A binder for this site on a Sel1 repeat family protein from Neisseria dumasiana has to cover a long, largely helical surface where aromatic and aliphatic side chains alternate with charged ones. The chemical problem is to bury the nonpolar patches without leaving the nearby charges unpartnered.

Target sequence: MNENEINAVRRLAEQGYAEAQFMLGFCYRQGLGVEQSDSKAVEWCERAAEQGHEDAQLLLGMSYADGLGIEQSDSKAVEWFEKSAEQGNACAQFNLGVFYAKGLFGVEQSNSKAVEWYKRAAEQGYTKAQLALGMK

Starting binder sequence: MKERLEKLYESVDEGNKEDVKALMKVYEKLEDEIYYLLEDDPFQEVLKEYREKNGNDGTKEDLL

Structure prediction before any mutation:
């Protein structure tokens, strides 16, 4: 990534464009064109997630789950995974299915809820959800 | 993601179109890296190991 590219991303992110805010957060997470920073990655991801950016909501949920760049929280992790999944993000839908299948992050274990989320992801062609429904 | 970026390009003011083109190029360069980070397999394996190592009780009845 060159200086002109990261500067364009910054300008758009500062103007509030969620796609640029997610990209800037990703760049901070990976140290691409900026000094690596998990806390700055979360800061920019939060802005995009609050605007409904489904990939940013997923990444924010993952950050809460790991405590990476933000204080770890099972309940906030699940909350952001749910928001991303409700928007149709197939990866988030599959992950919620796993959370309910195994009772992770404080959710009450429930095979019926796991299957519900797996079906939504599978309807979108998410291979792992299709396998979970057919190979269990 | 390509469709969302194309819609963004069409919707922004003329003064932002070059910056959006640059954003689209960055997304194209990093498409595989973004997919890998957001793909649930690496995330699930890391989180399972993390919770098991730290004794989190979200899976107490699992026999994993």
């Amino acid at each position: 990534m060159n200086e002109n590219e990261i500067n364009a991303v910054r300008r758009l992110a500062e103007q509030g464009y969620a796609e640029a805010q997610f990209m800037l957060g990703f760049c901070y997470r990976q140290g691409l064109g900026v000094e690596q920073s998990d806390s700055k990655a979360v800061e920019w991801c939060e802005r995009a997630a609050e605007q409904g950016h489904e990939d940013a909501q997923l990444l924010l949920g993952m950050s809460y789950a790991d405590g990476l760049g933000i204080e770890q929280s099972d309940s906030k992790a699940v909350e952001w995974f749910e928001k991303s999944a409700e928007q149709g993000n197939a990866c988030a839908q599959f992950n919620l299915g796993v959370f309910y299948a195994k009772g992770l992050f404080g959710v009450e274990q429930s095979n019926s809820k796991a299957v519900e989320w797996y079906k939504r992801a599978a309807e979108q062609g998410y291979t792992k959800a299709q396998l979970a429904l057919g190979m269990k | 993601m390509k469709e969302r970026l194309e819609k963004l390009y069409e919707s922004v003011d003329e003064g932002n179109k070059e910056d959006v083109k640059a954003l689209m190029k960055v997304y194209e360069k990093l498409e595989d890296e973004i997919y890998y980070l957001l793909e649930d397999d690496p995330f699930q394996e890391v989180l399972k190991e993390y919770r098991e190592k730290n004794g989190n009780d979200g899976t107490k009845e699992d026999l994993l």

The starting minibinder has 64 residues and meets the target mainly through its long second helix. All structures and outcomes here are model predictions, and none comes from an experiment. Each design makes replacements in the running best, initially the starting binder, and is compared with it. Replacements are always in the binder and are carried forward only where stated.

## Design 1

E39H, P42S and V46T together are computed to be neutral. H39 rests against target C91 and hydrogen-bonds to target Y126, where the glutamate made only glancing contacts. T46 adds a hydroxyl that bonds to target D66, while position 42 still has no stable partner. These polar gains bring no clear advantage.

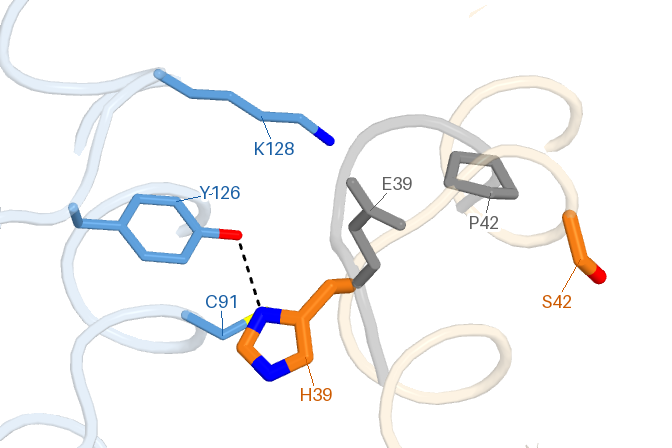
E39H and P42S near target C91, Y126 and K128, with old side chains gray, new ones orange and target residues blue. Throughout, dashed lines are the polar contacts of just the one model drawn; the text follows the consensus of the predictions, so the two can differ.

## Design 2

With L37Y, L38F and R51V, the predicted effect is negligible. Both rings reach further than the leucines: Y37 adds target R29, Q30 and M62, and F38 adds target F22 and M62. V51 gives up the arginine's contact with target L104, and the binder's R4 loses its salt bridge to target D55, so gains and losses may cancel.

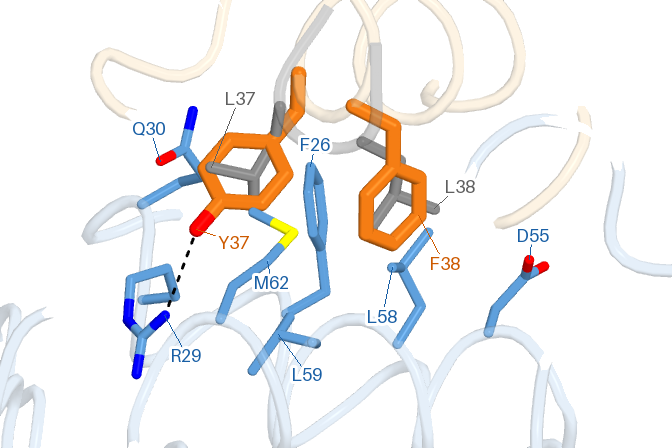
L38F and L37Y with target F26, R29, Q30, D55, L58, L59 and M62.

## Design 3

The combination of D19W, D40M and R51A underperforms by a wide margin in silico. W19 lies against target A8 and L12 but cannot keep the aspartate's salt bridge to target R11. M40 trades target F94 and a salt bridge with K128 for contact with M62, and A51 falls short of target L104. Removing these charge pairs is a plausible cause.

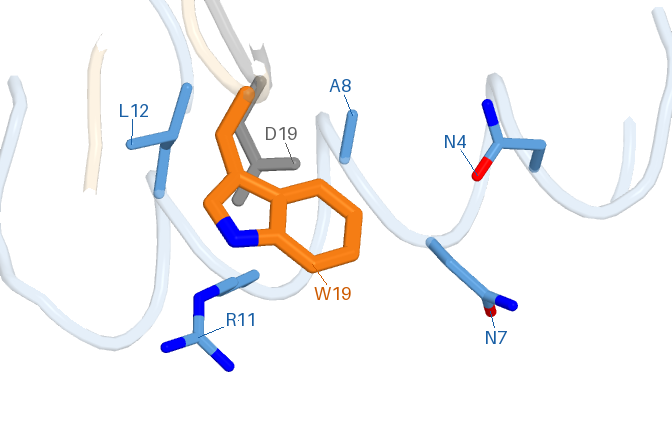
D19W beside target N7, A8, R11 and L12.

## Design 4

L8E, V26T and G58F are computed to be strongly unfavorable. E8 keeps target Y17 but leaves E19, whose charge it now shares. T26 retains target M23 and loses M1 and E5, while F58 finds target K102. Making two nonpolar contact residues polar probably costs more than the new ring returns.

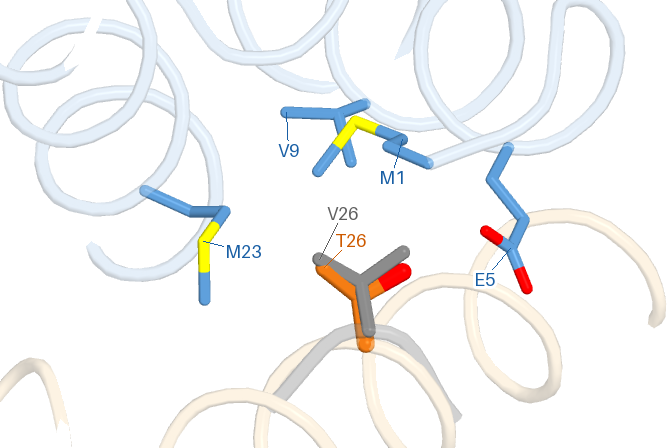
V26T with target M1, E5, V9 and M23.

## Design 5

The predicted effect of D19E, E39Q and D62E is negative. E19 in the binder preserves the salt bridge to target R11, and Q39 remains peripheral. E62 loses the aspartate's contact with target K102, and the binder's Y27 stops hydrogen-bonding to target E19. Conserving charge does not guarantee the same fit, though no single replacement can be blamed.

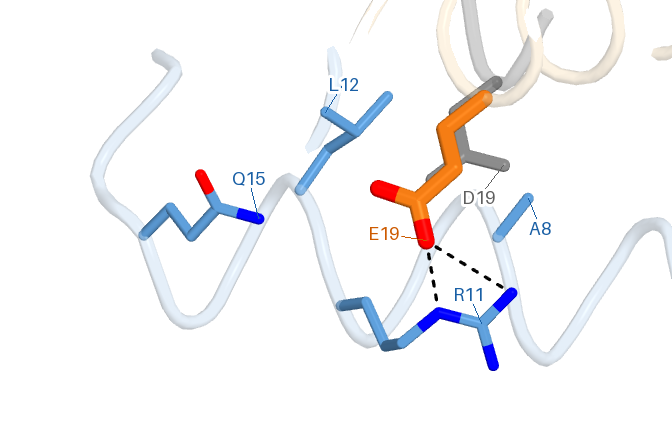
D19E near target A8, R11, L12 and Q15.

## Design 6

E39D, D41K and G58Y perform on a par with the running best in silico. The shorter D39 hydrogen-bonds to target Y126 and makes a backbone hydrogen bond with K128. Reversing the charge at 41 removes a salt bridge to target K128, while Y58 reaches target K102. That bridge appears dispensable in this combination.

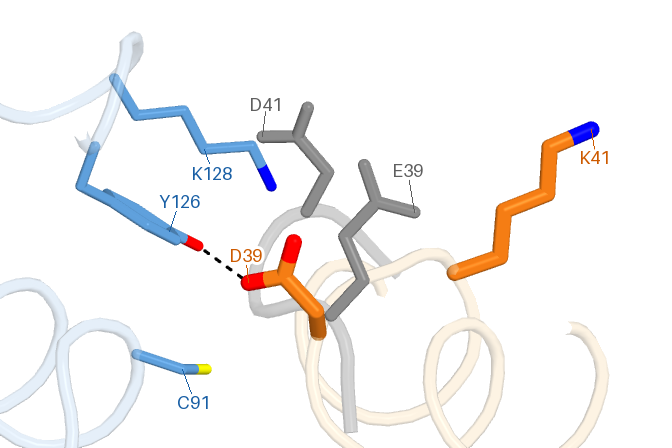
E39D and D41K with target C91, Y126 and K128.

## Design 7

For L37F, F43Y and R51E, the computed outcome is essentially unchanged. F37 adds target R29 and M62 to the leucine's contacts. Y43 leaves target M62, A65 and F81 and picks up V98 and F105, while E51 no longer touches target L104. The contacts are rearranged without evident benefit.

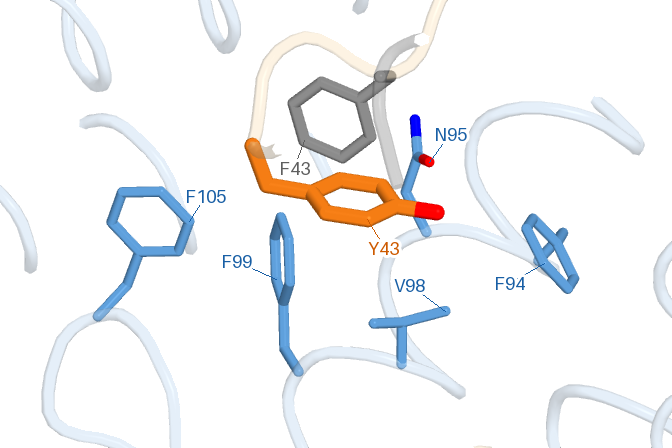
F43Y, with the old binder laid onto the new pose, near target F94, N95, V98, F99 and F105.

## Design 8

With N16K, P42S and E45I, the design outperforms the running best in silico and takes its place, so all three are carried forward. K16 leaves target L12 and Q15 to lie against the ring of target Y17. Positions 42 and 45, previously without stable partners, now both touch target M62; S42 also hydrogen-bonds to target N95, and I45 contacts target D66.

The binder also shifts, bringing its F43 to target F94 and its V46 to target N95 and V98. A branched nonpolar side chain at 45 plausibly suits the methionine better than a carboxylate does. P42S brought no gain in design 1, so any benefit from it seems to depend on context.

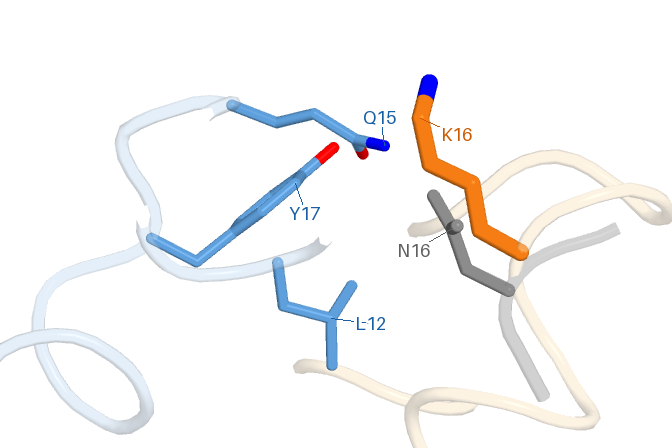
N16K with target L12, Q15 and Y17.

## Design 9

E39F, Y50K and L63Y are computed to be unfavorable. F39 cannot make the hydrogen bond to target Y126 or the salt bridge to K128 that the glutamate forms in the running best. K50 leaves target K102 and L104 for D74 and F105, and Y63 moves from target V98 and K102 toward F94 and A132. The pose shifts too, which obscures the cause.

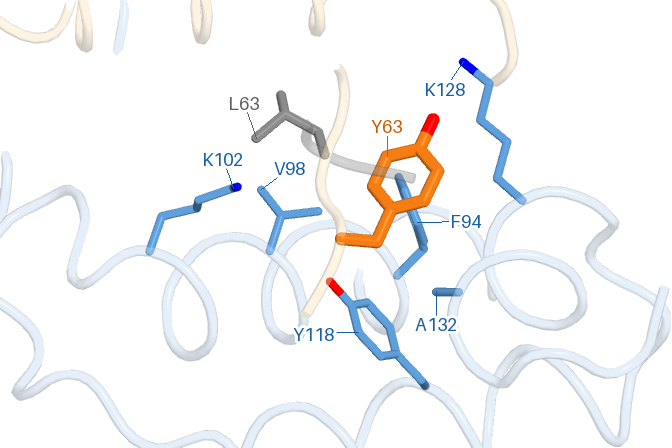
L63Y among target F94, V98, K102, Y118, K128 and A132.

## Design 10

The predicted effect of L37V, E39H and E49R is positive, and all three are carried into a new running best. The glutamate at 49 sat close to the like charge of target D74. R49 turns that repulsion into a salt bridge, hydrogen-bonds to the backbone of target A65 and keeps contact with target L104 and F105.

H39 preserves the hydrogen bond to target Y126 and adds C91, giving up the bridge to K128. V37 stays on target F26 and exchanges Q30 for R29. The charge reversal is the most persuasive explanation, although it is not tested alone. The gain comes despite the binder's Y27 losing its hydrogen bonds to target E19.

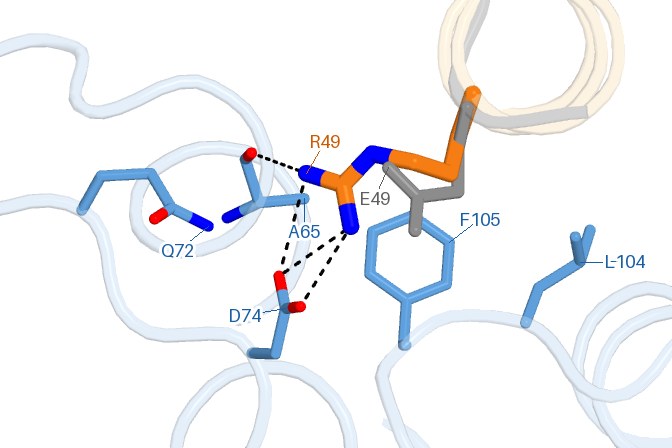
E49R with target A65, Q72, D74, L104 and F105.

## Design 11

L5I, K29L and V46T make little difference in silico. I5 touches target E19 as the leucine did, and L29 swaps a salt bridge with target E5 for contact with target M1. T46, similar in shape to valine, stays on target V98 and F99 while hydrogen-bonding to N95. These look like even exchanges.

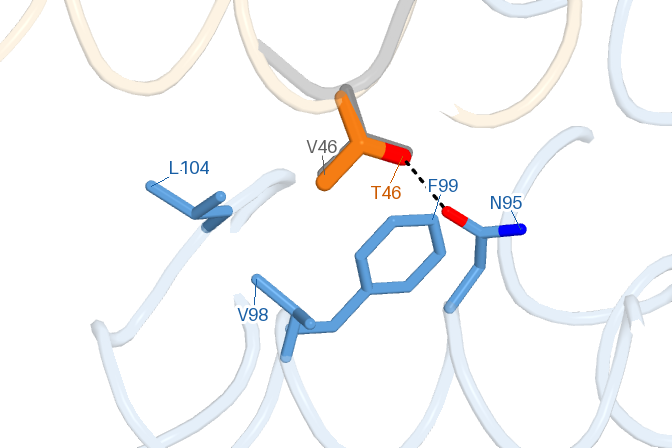
V46T near target N95, V98, F99 and L104.

## Design 12

The design carrying K16E, K25R and L30P underperforms in silico. E16 stays on target Y17 and gains hydrogen bonds to it and to Q15, while position 25 still only grazes target E5. P30 loses target L32. Proline in mid-helix also removes a backbone hydrogen-bond donor, which may outweigh the new polar contacts.

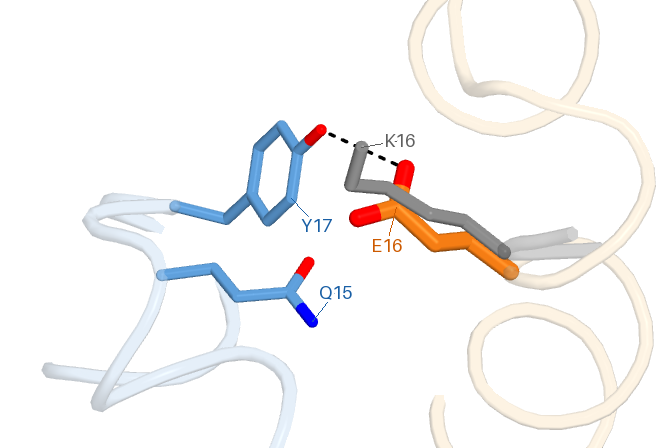
K16E beside target Q15 and Y17.

## Design 13

Together, D19A, A22N and R49Q are computed to be unfavorable. A19 keeps target L12 but loses A8 and the salt bridge to R11, and N22 moves from target E5 to A8. Q49 still lies on target L104 and F105, without the links to D74 and the A65 backbone. Packing alone seems a poor substitute for the lost charge pairs.

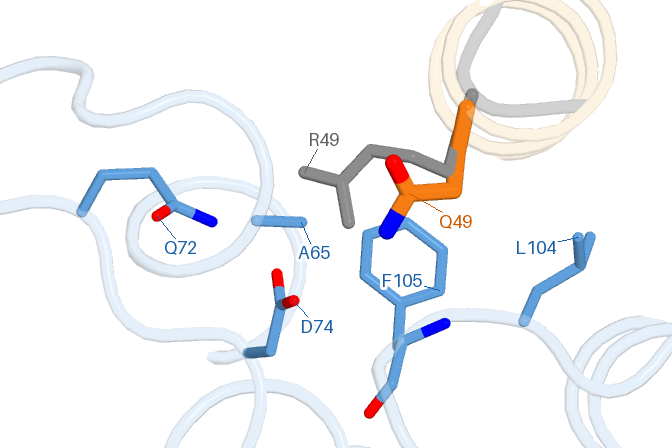
R49Q with target A65, Q72, D74, L104 and F105.

## Design 14

L30Y, E33D and I45L have a neutral predicted effect. Y30 keeps target L32 and adds a hydrogen bond to the backbone of target M1, while the shorter D33 loses the one to target Q30. L45 extends the isoleucine's contacts to target A65 and F105, suggesting that either aliphatic shape fits here.

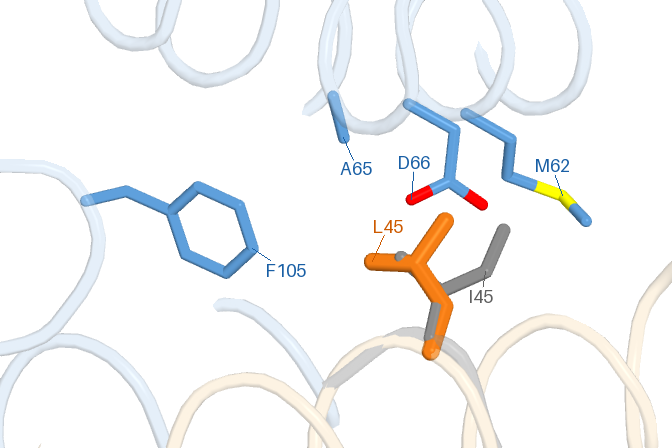
I45L among target M62, A65, D66 and F105.

## Design 15

For M1V, R4E and L5N, the predicted effect is negative. The binder's E4 puts a like charge beside target E19, where arginine formed a salt bridge. V1 loses target F22, and both V1 and N5 only skim target E19. Repulsion and thinner packing probably both contribute.

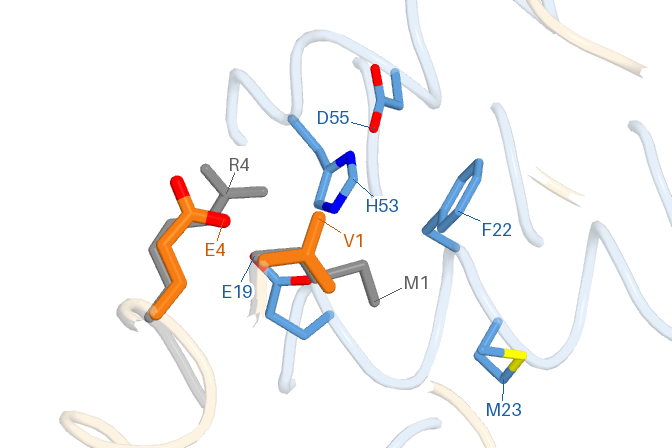
R4E and M1V near target E19, F22, M23, H53 and D55.

## Design 16

D19V, I34V and Y50Q are computed to be markedly unfavorable. V19 sits against target A8, R11 and L12 with no charge to pair with the arginine. The smaller V34 loses target M23, and Q50 keeps target K102 and L104 but offers them no ring. The lost salt bridge and reduced nonpolar surface are both candidate causes.

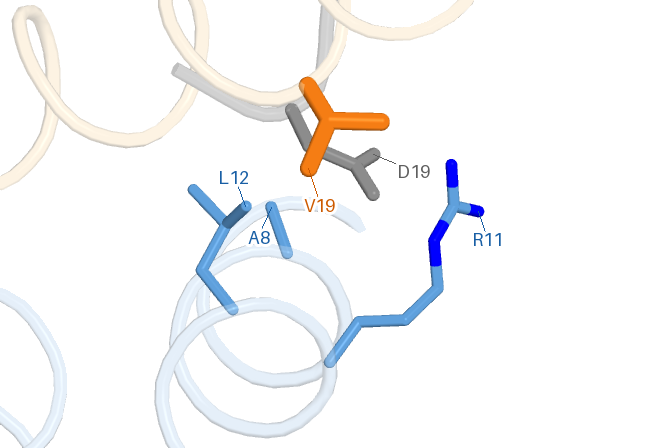
D19V with target A8, R11 and L12.

## Design 17

With I34V, L38V and L64V, the design underperforms in silico. V34 again misses target M23. V38 leaves target D55, L58 and L59 and touches C91 instead, and V64 loses target F94 while keeping K128. Valine appears too short to maintain this packing.

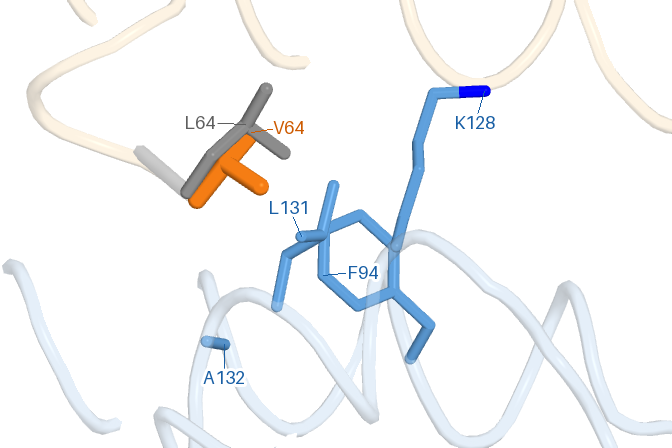
L64V near target F94, K128, L131 and A132.

## Design 18

L5F, E33K and F43I have a negative predicted effect. F5 gains no partner beyond target E19. K33 lies along target F26, Q30 and L32 but lacks the glutamate's hydrogen bond to Q30. I43 loses target F94, so the missing ring-to-ring contact may be part of the cost.

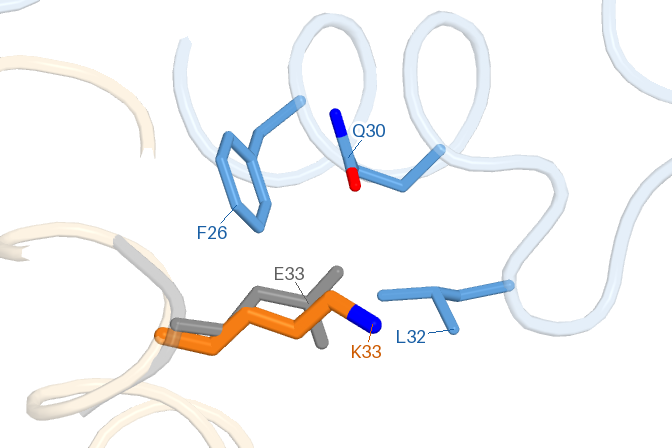
E33K with target F26, Q30 and L32.

## What the predictions favor

The best overall is design 10, which carries N16K, L37V, E39H, P42S, E45I and E49R. It outperforms the starting binder in silico, and its interface is modelled with confidence.

Final binder sequence: MKERLEKLYESVDEGKKEDVKALMKVYEKLEDEIYYVLHDDSFQIVLKRYREKNGNDGTKEDLL

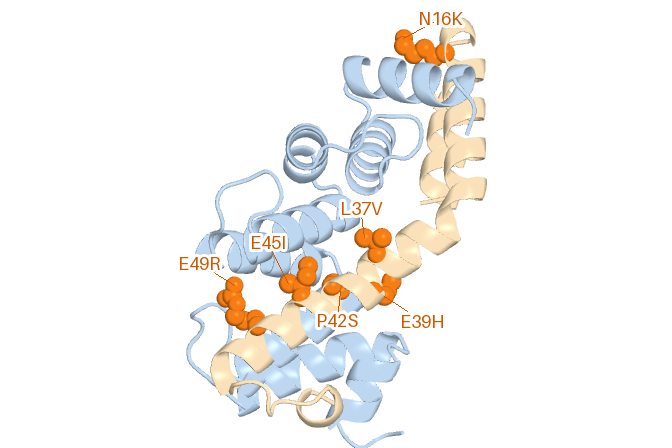
The whole final complex, with the target pale blue, the binder pale orange and side chains that differ from the start as orange spheres.

Because replacements come in groups, the preferences at single positions are inferences. The predictions favor nonpolar coverage along the second helix: binder L23, V26 and I34 around target M23, a leucine-sized or larger residue at 38 on target L58 and L59, and isoleucine or leucine at 45 on target M62. Further along, they favor an aromatic at 43 near target F94, valine or threonine at 46 on target V98 and F99, and tyrosine at 50 on target K102 and L104.

Among polar contacts, they favor arginine at binder positions 4 and 49, facing target E19 and D74, and aspartate at 19, facing target R11. Every design that replaces that aspartate underperforms, even with a glutamate that keeps the bridge. Binder S42 and H39 supply hydrogen bonds to target N95 and Y126, while position 37 tolerates varied sizes.

The predictions argue against acids beside target E19 or D74, proline at binder position 30, and shrinking binder positions 34, 38 and 64 together. Extra bulk or hydrogen bonds do not reliably help; the favored designs match local charge and keep the nonpolar patches covered.